# Designing a minibinder against a Brevundimonas DUF6455 protein

The target is a DUF6455 family protein from an unclassified Brevundimonas, possibly a single domain of it.

Target sequence: MSAHSYSLDRPAVYRGLMERMAHALGIDLKAALEDDNIDQGQIERLKLRCSLCDRPDACARLLSAHPNIESAPDYCVNSRTLAELAANGPVFRLG

Starting binder: VLKKLSPESRRFVRELRPMSRRAARKYEEAVRRHGPDSPEAIFHAIRAALGVMDLAKEVGLSEREARELLRSVLGSERLVERALEKLREFRAQ

The predicted pose of the binder on its target:
């Protein structure tokens, strides 16, 4: 694997981390959007904050190791908003 | 360009500014340590622009206005040019 291929793949590899984090927290983002707990503009803002995160590799490792978590890590730029959605919005049924 | 934004969008831009400025500092560090075409420098250049340019599109800014917003956020015309170059290359994939 060449260094050039690695560098161009890094941003693409970490796409979708916001959605993965929400899912790990039990948040049903589709239902939250349908129920007006969050609108599409707010979804785009969560993604935008996540794109500015300095710790995407730590986030990806956490989510790979722990498919369910009770709280976002302290470095997560969306932690406050995701905590509110988990507490007040539709969530997946926990096993 | 800020005065064209809704109050909510202006608050969000103010939230983003320190994060984007940190990405810009990480870019400058990566350039110093590894060079301007290094994987780390390219990564930070892309992420410094990606979210701001997506926000600009969401709120309906022209290309000129979007560039002006990015410049106000990043504080460096040279970084804006570099970040947009790498972002265009990234999106062409």
């Amino acid at each position: 694997m060449s260094a050039h291929s690695y560098s161009l793949d890094r941003p693409a590899v970490y796409r979708g981390l916001m959605e993965r984090m929400a899912h790990a927290l039990g948040i049903d983002l589709k239902a939250a959007l349908e129920d007006d707990n969050i609108d599409q503009g707010q979804i785009e803002r969560l993604k935008l904050r996540c794109s500015l995160c300095d710790r995407p590799d730590a986030c990806a490792r956490l989510l790979s190791a722990h498919p369910n978590i009770e709280s976002a890590p302290d470095y997560c730029v969306n932690s406050r908003t995701l905590a509110e959605l988990a507490a007040n919005g539709p969530v997946f049924r926990l096993g | 360009v800020l005065k064209k934004l809704s109050p909510e969008s202006r608050r969000f831009v103010r939230e983003l500014r320190p994060m984007s400025r940190r990405a810009a500092r990480k870019y400058e560090e990566a350039v110093r340590r590894h060079g301007p075409d290094s994987p780390e420098a390219i990564f930070h250049a892309i992420r410094a622009a990606l979210g701001v340019m997506d926000l600009a599109k969401e709120v309906g800014l022209s290309e000129r206005e979007a560039r002006e917003l990015l410049r106000s956020v990043l504080g460096s015309e040279r970084l804006v040019e570099r970040a947009l170059e790498k972002l265009r290359e990234f999106r062409a994939q």

All structures and outcomes here are computed predictions, and none has been tested experimentally.

## Step 1

Q: What does Q93->L do at the tip of the binder's tail?

A: The predicted effect is strongly negative. Q93 only grazes target L8, and with leucine there the binder has no reliable pose. So faint a contact doesn't explain the loss. The starting design remains the reference, the best design so far.

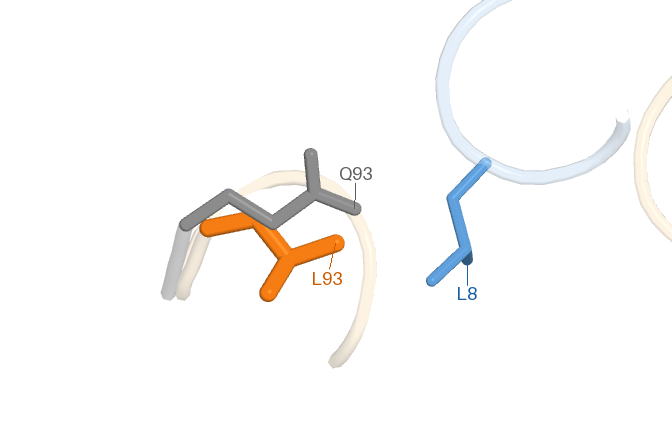
Q93->L near target L8, overlaid on the reference pose, with the old side chain gray, the new one orange and target residues blue. Dashes in these pictures mark polar contacts in a single prediction; some don't hold up in repeat predictions, and the text doesn't count them.

## Step 2

Q: How do S9->F, E58->T and F90->Y fare together?

A: The predicted effect is neutral, so the reference stays. On helix 1, F9 rests against target R45, which serine hardly reached. On helix 2, T58 gives up the salt bridge to that arginine. On helix 4, Y90 keeps target P11 and trades target R15 for a backbone hydrogen bond to target A12. Gains and losses may cancel.

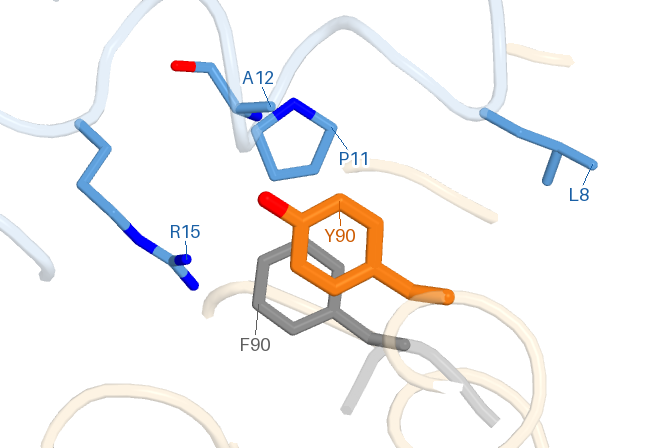
F90->Y with target L8, P11, A12 and R15.

## Step 3

Q: What happens when E58->K reverses a charge on helix 2?

A: The prediction hardly moves, and the mutation is not kept. The salt bridge to target R45 goes, while the lysine lies against the oppositely charged target E44. With acid and base side by side, this patch seems to accept either charge.

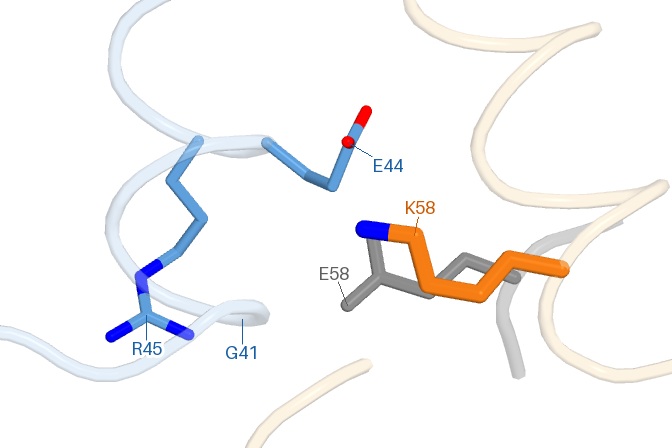
E58->K with target G41, E44 and R45.

## Step 4

Q: What about P39->E, early in helix 2?

A: Its predicted effect is neutral, leaving the reference unchanged. Proline brushes target S7, and glutamate brushes target Y6 and S7, so neither appears to contribute much.

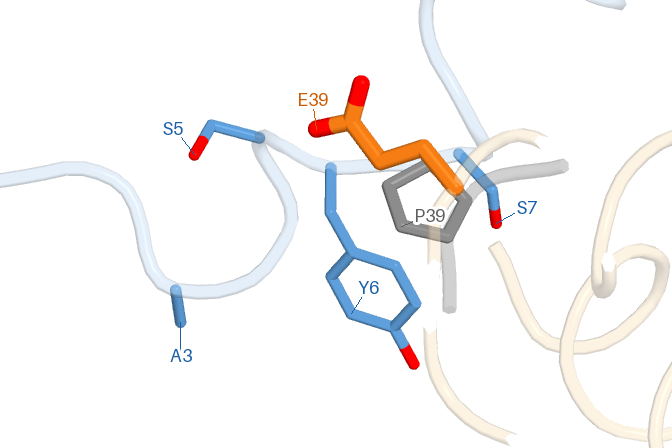
P39->E with target A3, S5, Y6 and S7.

## Step 5

Q: How does the binder respond to L55->Q on helix 2?

A: The predicted effect is large and negative. L55 sits against target L48, and the glutamine variant has no dependable placement. A polar amide is probably a poor partner for that greasy side chain.

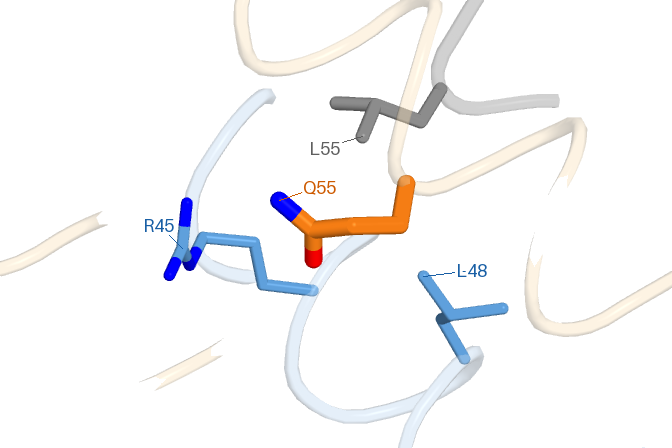
L55->Q with target R45 and L48.

## Step 6

Q: What comes of G51->Y and M53->L, both on helix 2?

A: Together they have a negative predicted effect, and the pose becomes uncertain. G51 skims target L48 and S51, while M53 has no consistent target contact. Tyrosine may be too bulky for the glycine's spot, though the pair can't be separated.

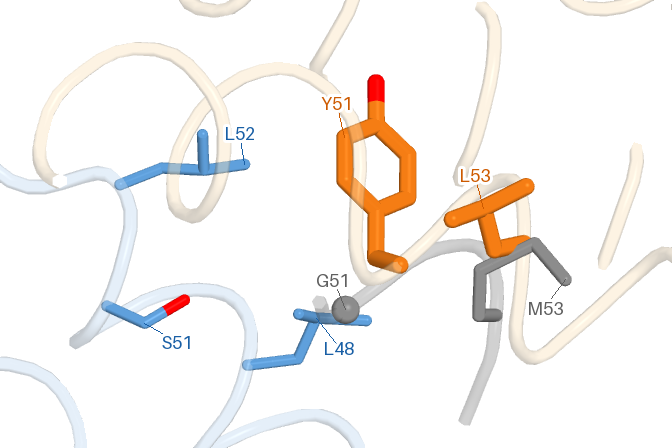
G51->Y and M53->L with target L48, S51 and L52.

## Step 7

Q: What if E15->L and E40->Q remove acids from helices 1 and 2?

A: The predicted effect is sharply negative. E15 lies along target R49 and forms a salt bridge that leucine cannot make. E40 only just reaches target R10. Either mutation could be why no convincing pose remains.

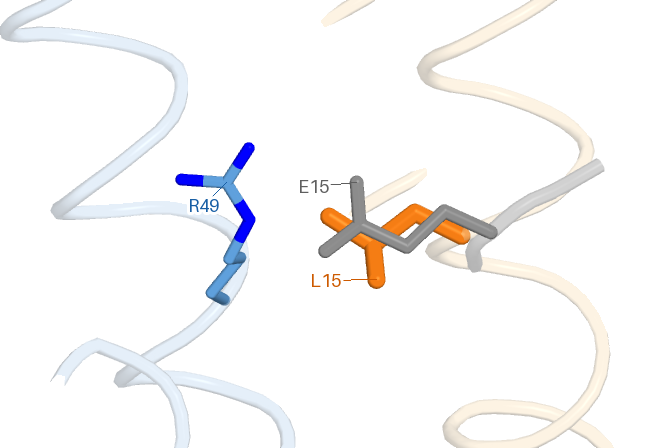
E15->L with target R49, overlaid on the reference pose.

## Step 8

Q: What does E40->R do by itself?

A: It has a large negative predicted effect, with no trustworthy pose. Although E40's contact with target R10 is slight, arginine would put like charges close together, which may be the trouble.

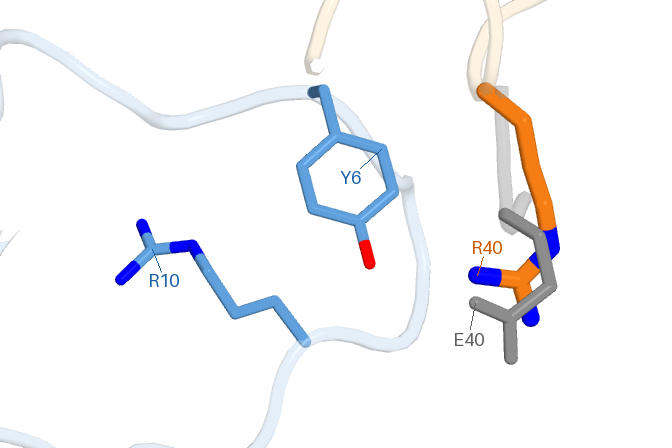
E40->R with target Y6 and R10.

## Step 9

Q: How about F12->M with E40->D?

A: This pair comes out strongly negative in the prediction, its placement unresolved. On helix 1, F12 nestles among target R45, L48 and R49, where a flat ring can cover both the leucine and the arginines' carbon stems. Flexible methionine may do that less well. Aspartate keeps position 40's charge but shortens its reach, and could share the blame.

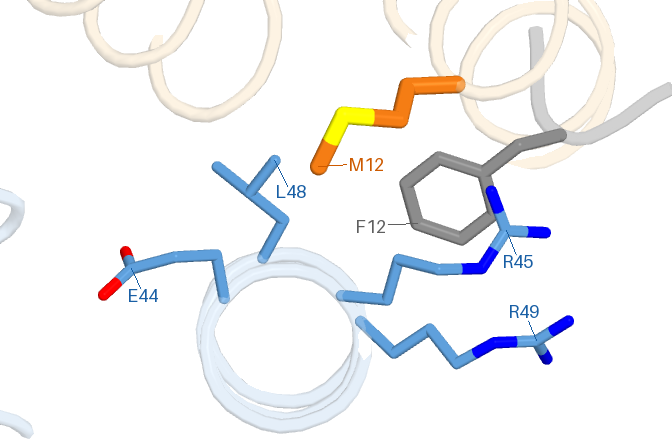
F12->M with target E44, R45, L48 and R49.

## Step 10

Q: Where do R22->K, P39->E and E40->I take the design?

A: The predicted effect is heavily negative, and no clear pose emerges. P39->E was neutral alone, which points toward the others. Lysine may not reproduce R22's salt bridge from helix 1 to target D54, and isoleucine removes the acid near target R10.

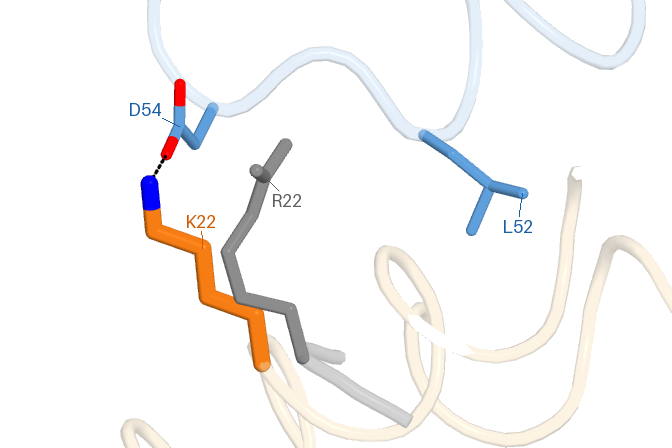
R22->K with target L52 and D54.

## Step 11

Q: What is the effect of K26->Q on helix 1?

A: The predicted effect is positive, and this becomes the reference. Lysine scarcely meets target D54, whereas glutamine hydrogen bonds to it. Binder F43 also settles against that aspartate, and binder R47 exchanges its salt bridge there for close contact with target C53 and D54. A well-placed neutral donor seems to suit this loop better than a loosely held charge.

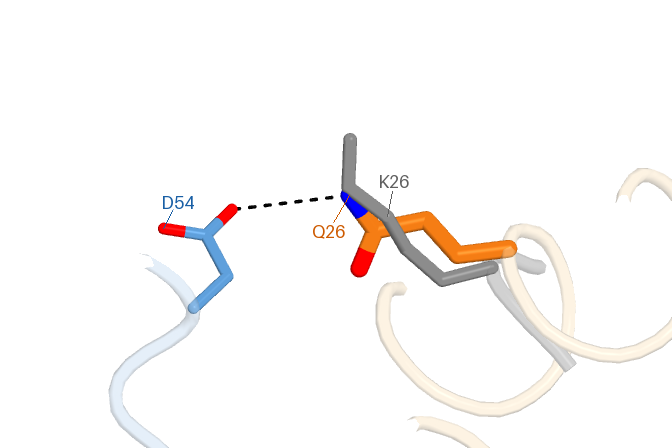
K26->Q with target D54.

## Step 12

Q: What follows from E8->D, F12->L and L16->R, all on helix 1?

A: A strongly negative predicted effect follows, with no settled pose. E8 is only marginally in contact with target R45. The likelier causes are losing F12's ring and putting a charge where L16 meets the hydrophobic target L52.

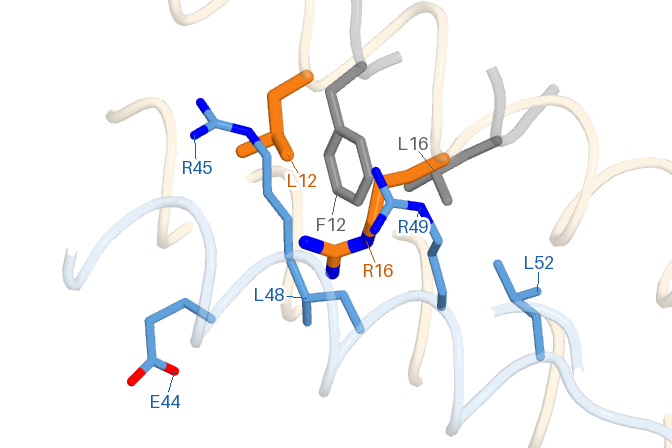
F12->L and L16->R with target E44, R45, L48, R49 and L52, overlaid on the reference pose.

## Step 13

Q: How do the hydrophobic swaps F12->I and L55->M turn out?

A: Their predicted effect is very negative. Both original residues touch target L48, and the variant cannot be placed with confidence. Shape may matter here as well as greasiness.

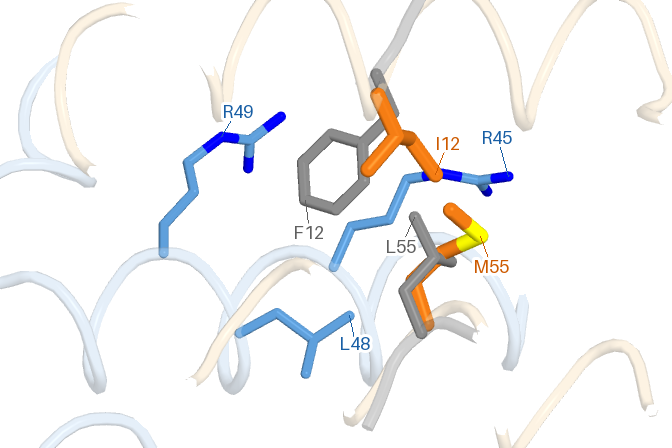
F12->I and L55->M with target R45, L48 and R49, overlaid on the reference pose.

## Step 14

Q: What do F12->Y, E15->R and L55->Y do in combination?

A: The prediction shows a large negative effect and no reliable pose. Arginine at 15 would face target R49, replacing a salt bridge with repulsion, and both tyrosines bring hydroxyls toward the patch around target L48. Any of these could contribute.

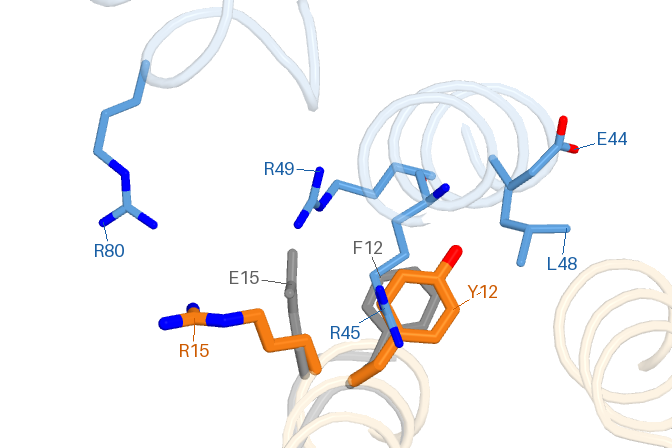
F12->Y and E15->R with target E44, R45, L48, R49 and R80, overlaid on the reference pose.

## Step 15

Q: And M19->I, F43->E and Q93->R?

A: The predicted effect is strongly negative, leaving the pose in doubt. In the reference, M19 on helix 1 contacts target L52, F43 on helix 2 covers target D54 and P56, and Q93 leans on target L8. Trading F43's ring for an acid beside an aspartate looks unfavorable, but that mutation isn't tested alone.

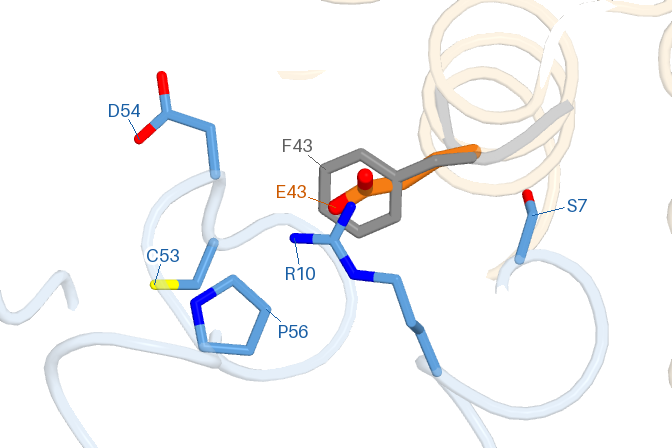
F43->E with target S7, R10, C53, D54 and P56, overlaid on the reference pose.

## Step 16

Q: What results from S9->A, Q26->K and G51->L?

A: The predicted effect is far into the negative, with no credible pose. S9 has little contact with target R45, and restoring lysine at 26 undoes step 11. Since the starting design holds a pose with that lysine, crowding by L51 near target L48 and S51 may add to the damage.

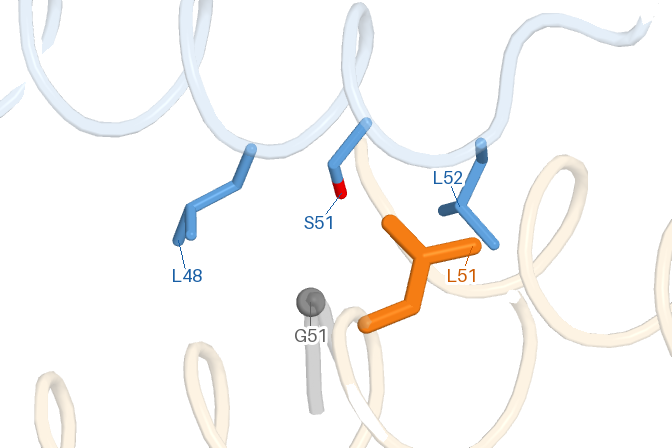
G51->L with target L48, S51 and L52, overlaid on the reference pose.

## Step 17

Q: What happens when Q26->N shortens the side chain by one carbon?

A: The predicted effect is large and negative. Asparagine only grazes target D54, and the hydrogen bond disappears. The binder shifts, and although its L16 gains contact with target L48 and R49, its R47 loses a hydrogen bond to the target L52 backbone. Glutamine's reach appears to matter.

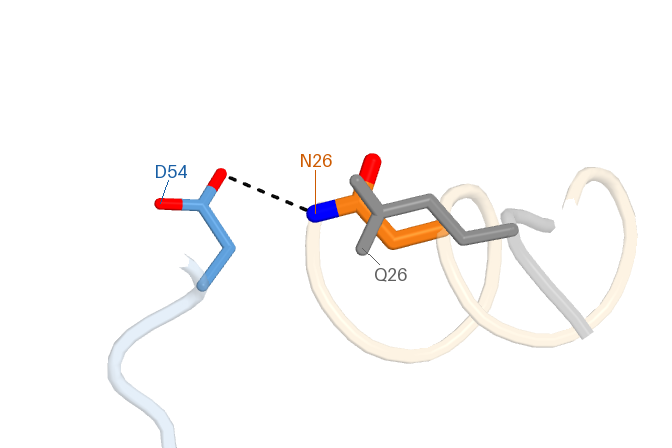
Q26->N with target D54.

## Step 18

Q: How do G51->P and L55->F play out on helix 2?

A: Their predicted effect is strongly positive, making this the new reference. Where glycine offered almost nothing, proline presses against target L52, and F55 keeps the contact with target L48. The pose shifts, bringing binder L50 and F90 onto target Y14 and easing binder L16 away from target L52.

Proline often strains a helix, but its compact ring may fit a gap too tight for tyrosine or leucine. Phenylalanine offers a broad surface with no polar group. Neither mutation can be credited alone.

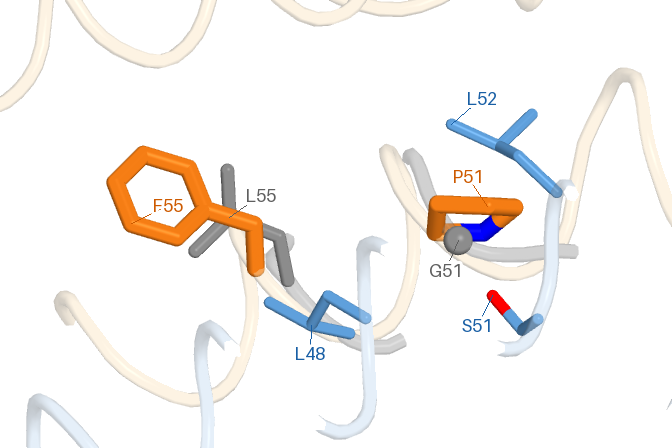
G51->P and L55->F with target L48, S51 and L52.

## Step 19

Q: What do L16->I, G75->R and V80->A bring?

A: The predicted effect is positive, and all three are kept. I16 restores a firm contact with target L52, which leucine was only brushing. Positions 75, in a loop, and 80, on helix 4, have no lasting target contact before or after. Binder F43 moves from target D9 and R10 to Y14, and binder R91 gains a hydrogen bond to the target D9 backbone. Isoleucine is the most direct explanation, though the others could act through the fold.

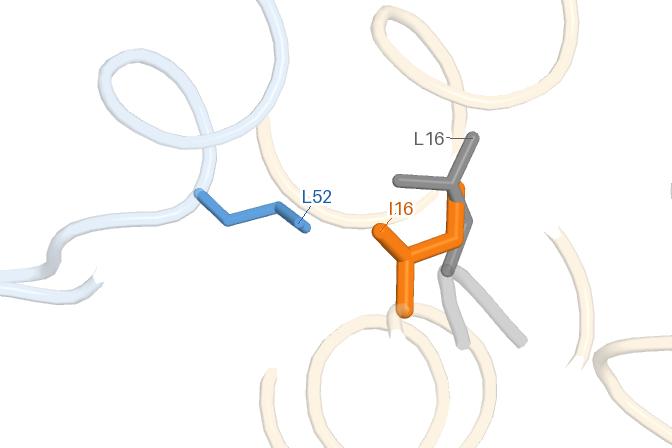
L16->I with target L52.

## What this target wants

The design from step 19 is the best overall. It carries L16->I, K26->Q, G51->P, L55->F, G75->R and V80->A, and is predicted to be far better than the start, with a confidently modelled interface.

Final binder: VLKKLSPESRRFVREIRPMSRRAARQYEEAVRRHGPDSPEAIFHAIRAALPVMDFAKEVGLSEREARELLRSVLRSERLAERALEKLREFRAQ

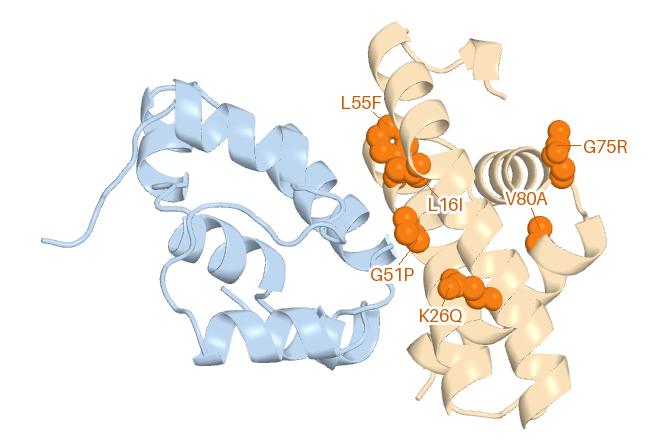
The final complex, with the target pale blue, the binder pale orange and side chains that differ from the start as orange spheres.

The predictions favor hydrophobic cover for target L48 and L52: aromatic rings at binder F12 and F55, aliphatic chains at I16 and M19, and a compact residue at P51. Binder F43, I46, L50 and F90 extend that cover across target R10, P11, Y14 and P56.

Around these patches, they favor polar groups with the right reach. Binder Q26 hydrogen bonds to target D54, and binder R47 to the backbone of target L52 and C53. The binder's acids E15, D54 and E58 pair with target R49, R10 and R45 respectively, though E58 can be replaced with little predicted change.

The clearest things to avoid, each tested alone, are glutamine at binder position 55, asparagine at 26, arginine at 40 and leucine at 93. Every variant that replaces F12, E15 or E40, or puts a bulky residue at 51, also fares worse in the predictions, although nearly all of those carry other mutations too.